Q: The target is a flavin reductase family protein from Actinomycetes: MIQDRQTAPPLPRPDLRRAFGQFPSGVTAIAALVDGTALGIAVSSFTTVSLDPPLVSICVMETSRTWERLRTADRIGVSVLGAEHAETARRLAAPAEHRFTAEDWCAGDGGAIRFTGTPAWLECSLEQEIPAGDHVLALLRIRRVESDAAVLPLVYHASGFHRLAH

The starting minibinder is: MIRYLKSLGREELLEEFLDYLDYFIPGNQEDEFESLFGDDIEAIIEFARDMIAVYEQAEREGRSNENVEWKKEIAELLLEHWERKRRQ

This is the structural model for those sequences.
């Protein structure tokens, strides 16, 4: 008789990744000046959390050296990317020297970076970090918010960038 | 994810890493290469070349699409980045 295992084997990672990819998401650029250097990453893990206090969250890989530097910034910019920002998101996936070479961003007095023409931008500060397996959940407090309802969002789904149907 | 990938043999690592890139926004590939290979620049360059070769084979076989094309472009930029570091 073959005994059922008391500890199940780990879920196959390809099955997890495939399932996760079916959830459609927005795309946010998380960016700031740190010691005068523009740094940023694109994530699909952005979530709204609270209105009072005003909080959002992102998940970043625990090994992200870009986040290790970004987390030290006084202010962190969170740009909700628009339908026309697929190239911006792709550029953020490139090596660091290619990420900020276009003229589609600026920094405020506190160093938070904003990409132009986005449906929303949040100026944030780091509130708390929570270990979450192979990621860190970063809770960000919103200090300033701007939005533009006329700009449609960029969508990420099934390994691709998409637009909402019109 | 990186700890799991580091536990794999080289051929499995390539397959799993490319599959990972199909389902997540690849926001930190430079950092991921450093996490996987440390300061072994030659290993990073060889791995980036292997990634590009997989994408090139897909193109030759008619299995390319917009997502394959831009991921190949990023792999080419990573190769260029690390080749430059090697020369330094």
């Amino acid at each position: 008789m073959i005994q059922d295992r008391q500890t199940a084997p780990p879920l196959p990672r390809p099955d997890l990744r495939r399932a996760f990819g079916q959830f459609p998401s927005g795309v946010t650029a998380i960016a700031a000046l740190v010691d005068g250097t523009a740094l940023g990453i694109a994530v699909s893990s952005f979530t709204t959390v609270s209105l009072d206090p005003p909080l959002v969250s992102i998940c970043v890989m625990e090994t992200s050296r870009t986040w290790e530097r970004l987390r030290t910034a006084d202010r962190i910019g969170v740009s909700v990317l628009g339908a026309e920002h697929a190239e911006t998101a792709r550029r953020l996936a490139a090596p660091a020297e290619h990420r900020f070479t276009a003229e589609d961003w600026c920094a405020g007095d506190g160093g938070a970076i904003r990409f132009t023409g986005t449906p929303a931008w949040l100026e944030c500060s780091l509130e708390q970090e929570i270990p979450a397996g192979d990621h860190v959940l970063a809770l960000l407090r919103i200090r300033r918010v701007e939005s533009d309802a006329a700009v449609l969002p960029l969508v990420y789904h099934a390994s691709g960038f998409h637009r909402l149907a019109h | 994810m990186i700890r799991y990938l580091k536990s794999l043999g080289r051929e499995e690592l390539l397959e799993e890493f490319l599959d990972y890139l199909d389902y997540f926004i690849p926001g930190n590939q430079e950092d991921e290469f450093e996490s996987l290979f440390g300061d072994d620049i030659e290993a990073i360059i060889e791995f980036a070349r292997d990634m590009i070769a997989v994408y090139e084979q897909a193109e030759r076989e008619g299995r390319s699409n917009e997502n394959v094309e831009w991921k190949k472009e990023i792999a080419e930029l990573l190769l260029e980045h690390w080749e430059r570091k090697r020369r330094q």

A: All structures and binding changes described here are computational predictions, not experimental observations.

Q: The first candidate makes the binder mutations E34D and I74S. Glu34 forms a salt bridge with target Arg65, and Ile74 rests on target Ala93 and Ala94. What happens?

A: Predicted affinity falls, and no reliable pose emerges. Losing either the charge pair or the hydrophobic contact could be responsible. The starting design remains the template, the best design so far.

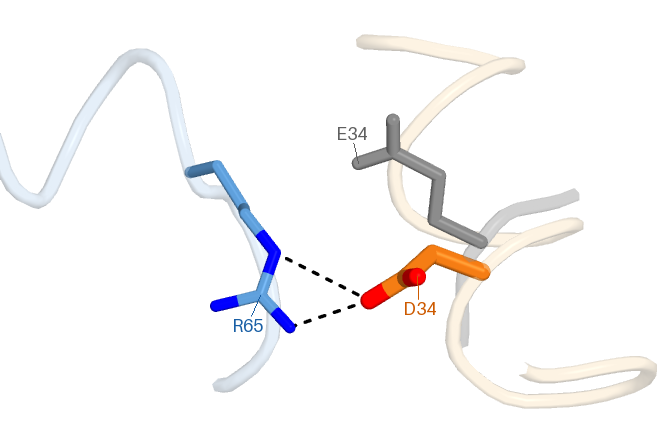
E34D beside target Arg65, with the old side chain gray, the new one orange and target residues blue. These views use one predicted model apiece and draw its polar contacts as dashes; the text counts only contacts that most of the models share.

Q: What about Y23L with I25L? Tyr23 contacts target Arg17, Arg18 and Ser159; Ile25 touches target Val27, Ala42, Ser44 and Tyr156.

A: Predicted binding is about the same, so the template stays. Leu23 meets target Arg17 and Phe20, and Leu25 meets Ala42, Val43, Tyr156 and Phe161, apparently an even trade in packing.

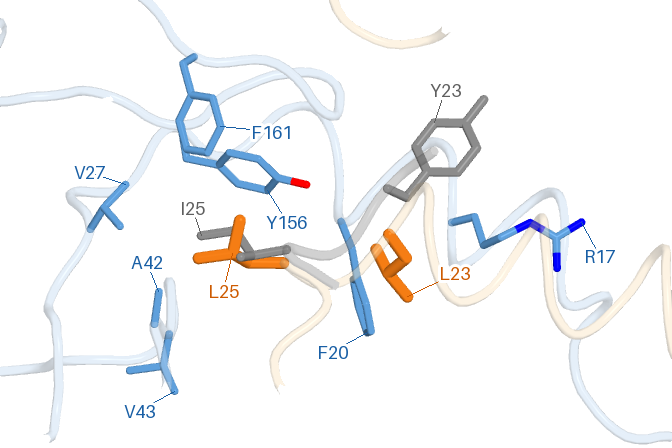
I25L and Y23L among target Arg17, Phe20, Ala42, Tyr156 and Phe161.

Q: R3F and R84F replace arginines paired with target Glu62 and Glu97, respectively. Does that matter?

A: Predicted affinity hardly moves. Neither phenylalanine finds a lasting partner, suggesting that these salt bridges contribute little.

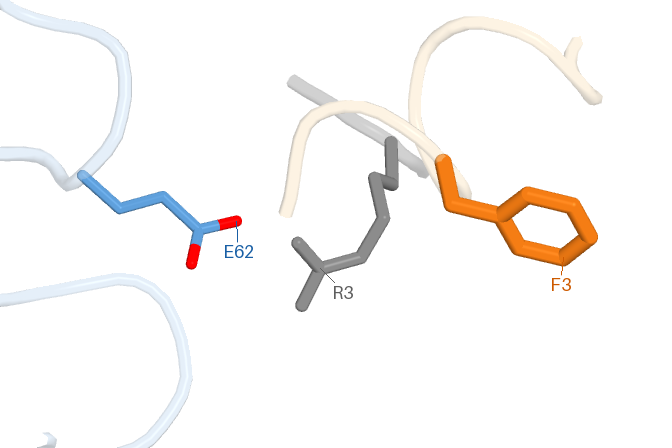
R3F near target Glu62.

Q: And E16F with W70R? Glu16 pairs with target Arg17, while Trp70 lies against target Arg90 and Phe161.

A: This candidate is expected to be a far weaker binder, and its placement is uncertain. Arg70 might be repelled by target Arg90, though the lost salt bridge could also matter.

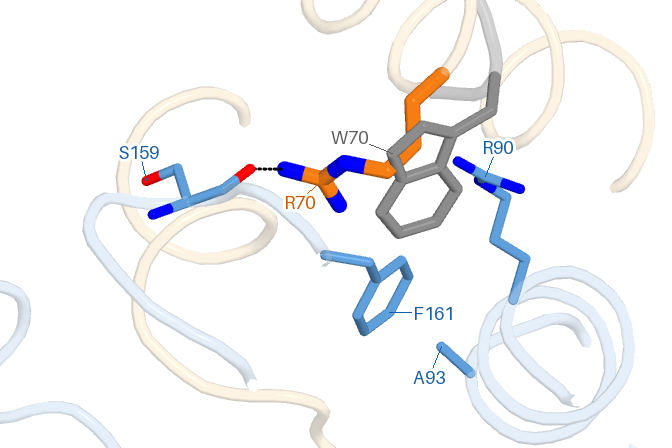
W70R with target Arg90, Ala93, Ser159 and Phe161.

Q: Next are R3Y and E30D. Arg3 pairs with target Glu62; Glu30 hydrogen-bonds to the target's Ala96 backbone, close to its like-charged Glu97.

A: Predicted binding is essentially unchanged. Tyr3 has no steady contact, while Asp30 touches target Pro95 and pairs with Arg99, so gains and losses may cancel.

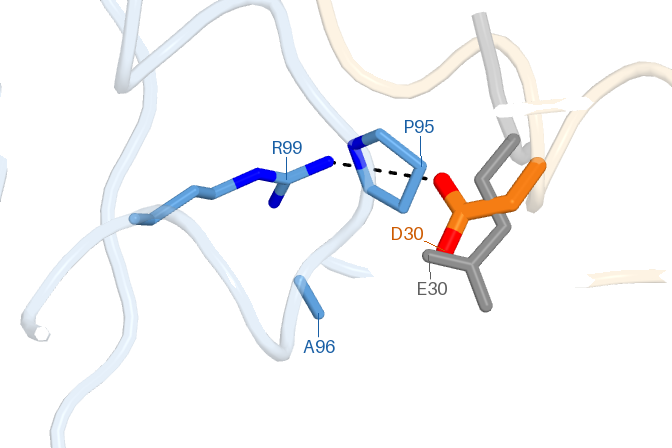
E30D with target Pro95, Ala96 and Arg99.

Q: How do D19F and N67S fare? Asp19 forms a salt bridge with target Arg17, and Asn67 hydrogen-bonds to the target's Ser159 backbone.

A: Predicted affinity holds level. Ser67 keeps that bond, and Phe19 lies against target Arg13 and Arg17, perhaps replacing charge attraction with packing.

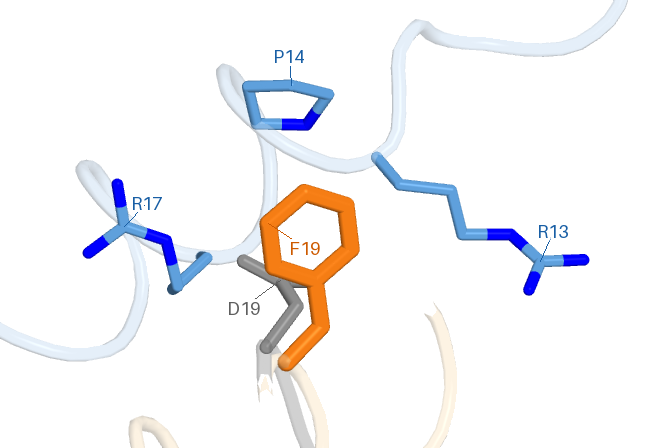
D19F near target Arg13, Pro14 and Arg17, with the old binder overlaid on the new pose.

Q: What of Y4W and L77Y? Tyr4 touches target Arg13, and Leu77 sits against target Pro95 and His98.

A: The pair is predicted to destabilize the complex. Both side chains grow, but without a dependable pose, crowding is only a guess.

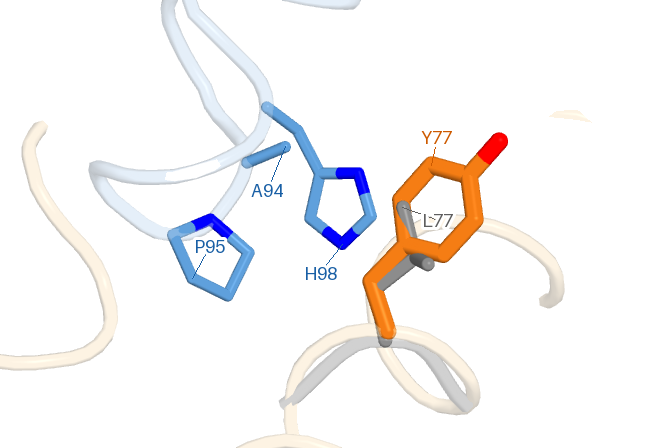
L77Y with target Ala94, Pro95 and His98.

Q: Suppose L77Y comes with P26F, replacing a loop proline that only grazes target Ala93?

A: Predicted binding is much weaker, again with no trustworthy pose. Both candidates with Tyr77 lose ground, hinting that the ring fits poorly there, though neither isolates it.

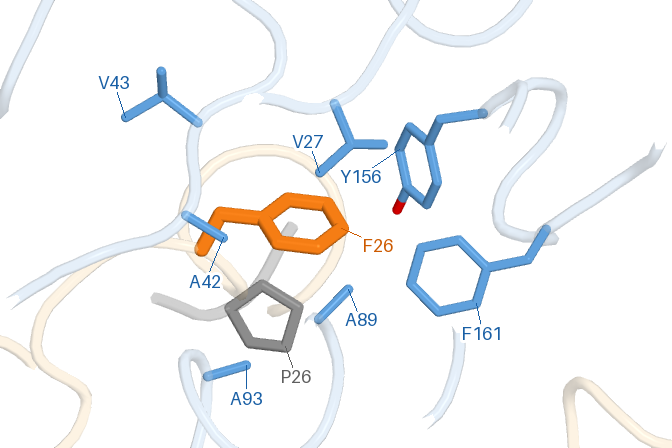
P26F among target Val27, Ala42, Ala93, Tyr156 and Phe161.

Q: And M1N with E66Y? Met1 contacts target Arg17, Met61 and Asp134, while Glu66 pairs with target Arg90.

A: Predicted affinity is similar, and the starting design is still the template. Asn1 touches target Asp134, and Tyr66 merely brushes target Arg90 and Phe161, so neither original side chain seems essential.

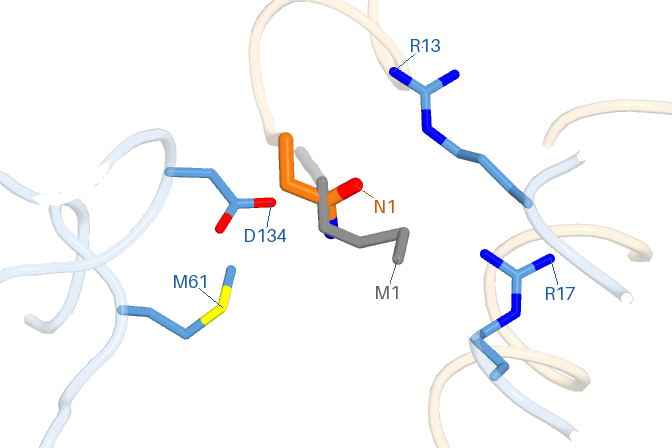
M1N with target Arg13, Arg17, Met61 and Asp134.

Q: Another candidate combines P26F with L78Y. Pro26 skims target Ala93, and Leu78 rests on target Pro95. What follows?

A: Predicted affinity rises, and this becomes the template. Phe26 reaches a hydrophobic target patch of Val27, Ala42, Val43, Tyr156 and Phe161. Tyr78 lies against target Ala94 and Pro95 and hydrogen-bonds to the Ala93 and Ala94 backbone, which leucine's side chain cannot do. Together these gains seem to outweigh contacts lost at binder Met1, Glu30 and Ile74.

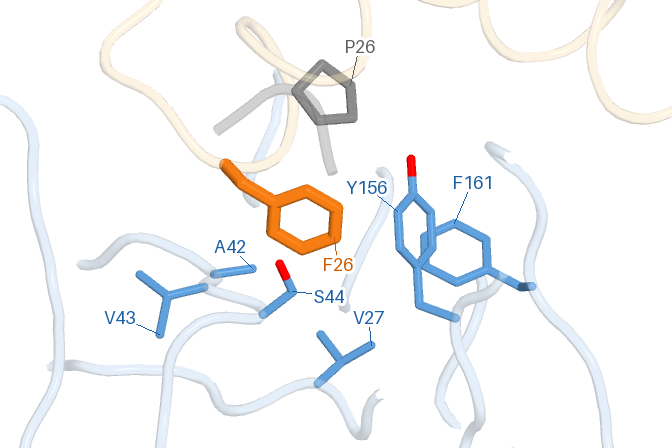
P26F among target Val27, Ala42, Val43, Tyr156 and Phe161, with the old binder overlaid on the new pose.

Q: On this template, what do Y23A and E66S do? Tyr23 touches target Arg17, and Glu66 pairs with target Arg90.

A: Predicted binding is weaker. Neither small replacement keeps a steady contact. Since an earlier candidate tolerates losing the Glu66 salt bridge, lost bulk at position 23 is the likelier cause.

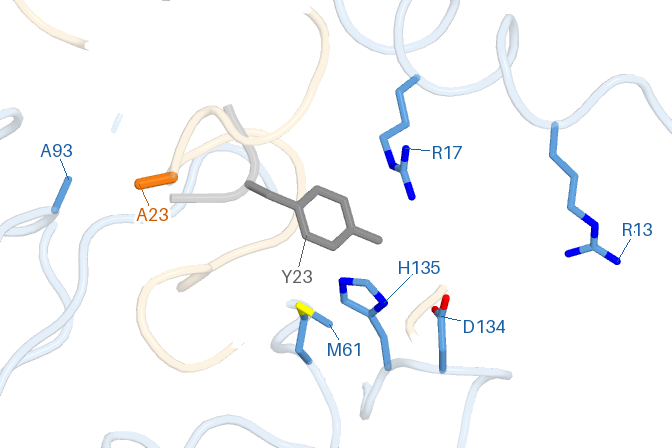
Y23A with target Arg13, Arg17, Met61 and Asp134.

Q: How about E34S and L77I? Glu34 pairs with target Arg65, and Leu77 contacts target Pro95 and His98.

A: Predicted affinity falls sharply. Ile77 keeps both partners, but Ser34 has none, the binder shifts, and its Tyr78 loses the hydrogen bond to target Ala94. Both candidates lacking Glu34 suffer, which points to that salt bridge, although isoleucine's branching could also disturb the helix.

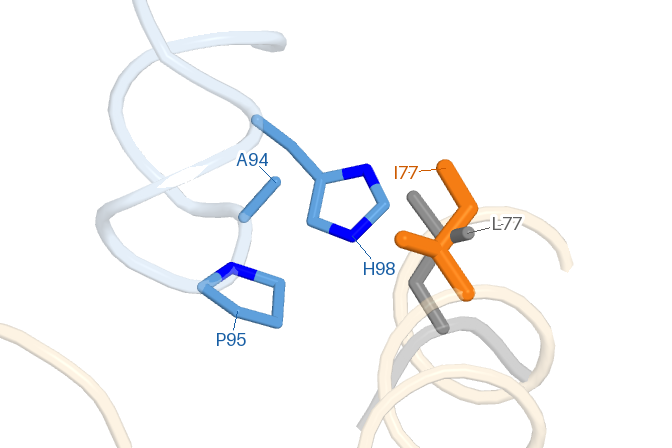
L77I with target Ala94, Pro95 and His98.

Q: What about D19A with the reversion F26P? Here Asp19 only brushes target Pro14 and Arg17, while Phe26 covers the hydrophobic patch.

A: Predicted binding barely changes, and the template keeps Phe26. Ala19 touches target Arg17, and Pro26 touches target Ala93. This suggests Tyr78 supplies much of the earlier gain, though Ala19 or new contacts from binder Phe24, Ile25 and Glu32 may compensate for the missing ring.

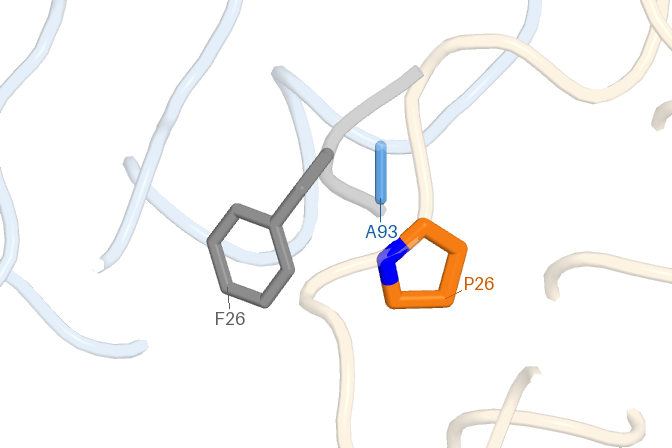
F26P beside target Ala93, with the old binder overlaid on the new pose.

Q: And W70Y with I74F? Trp70 lies against target Arg90 and Phe161, and Ile74 against target Ala94.

A: They are predicted to destabilize the complex greatly. Tyr70 keeps target Arg90 but misses Phe161, Phe74 moves to target Ala93, and binder Tyr78 loses its bond to Ala94. Tyrosine may be too small at position 70, or phenylalanine too bulky at 74.

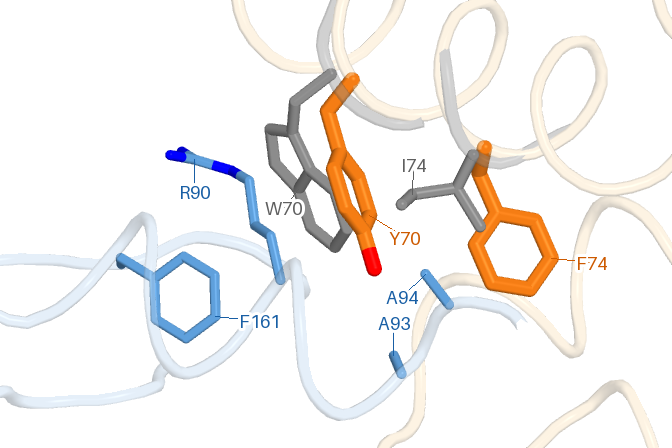
W70Y and I74F with target Arg90, Ala93, Ala94 and Phe161.

Q: What happens with I25P and L77Q? Ile25 now touches target Tyr156, and Leu77 meets target Pro95 and His98.

A: This candidate is expected to be a stronger binder and becomes the template. Both new residues keep the same partners, while binder Met1 regains its backbone hydrogen bond to target Asp134, and Tyr23 and Phe24 pick up target Arg18 and Arg17, respectively. Proline may stiffen the loop, and glutamine may suit a partly exposed site, but the contacts do not reveal which mutation helps.

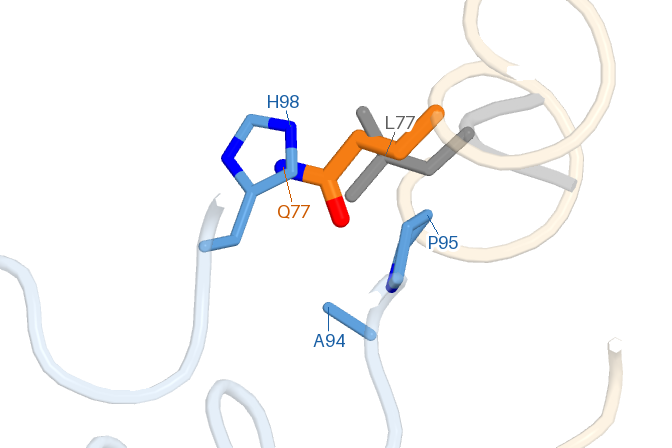
L77Q with target Ala94, Pro95 and His98.

Q: Which design is best overall?

A: The one carrying I25P, P26F, L77Q and L78Y, whose predicted binding is far stronger than the starting design's: MIRYLKSLGREELLEEFLDYLDYFPFGNQEDEFESLFGDDIEAIIEFARDMIAVYEQAEREGRSNENVEWKKEIAEQYLEHWERKRRQ

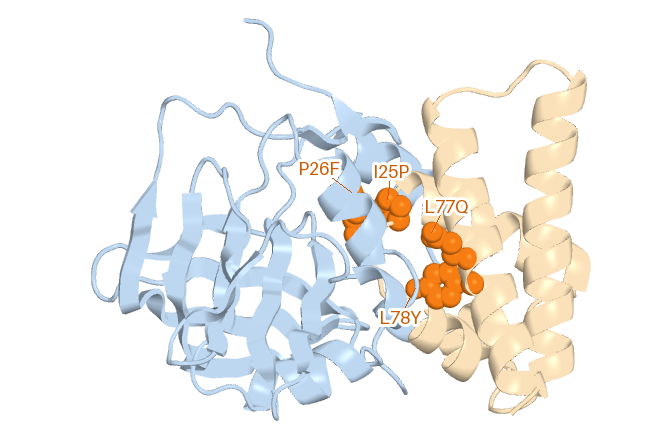
The final complex, with the target pale blue, the binder pale orange and mutated side chains as orange spheres.

Q: What does this target want from a binder?

A: The predictions favor tyrosine at binder position 78, combining packing with hydrogen bonds to the target's Ala93 and Ala94 backbone. They also favor a nonpolar loop at positions 24 to 26 facing target Phe20, Tyr156 and Phe161, although Phe26 itself appears replaceable. Position 23 seems to need bulk, from tyrosine or leucine, and position 77 suits glutamine or leucine.

They support keeping Glu34 paired with target Arg65, Trp70 against target Arg90 and Phe161, and Ile74 against target Ala94; the salt bridges from binder Arg3, Asp19, Glu66 and Arg84 look less important. They disfavor shortening Glu34, replacing Trp70 or Ile74, and putting tyrosine or isoleucine at 77. Because every candidate changes two residues, each single-position preference remains an inference.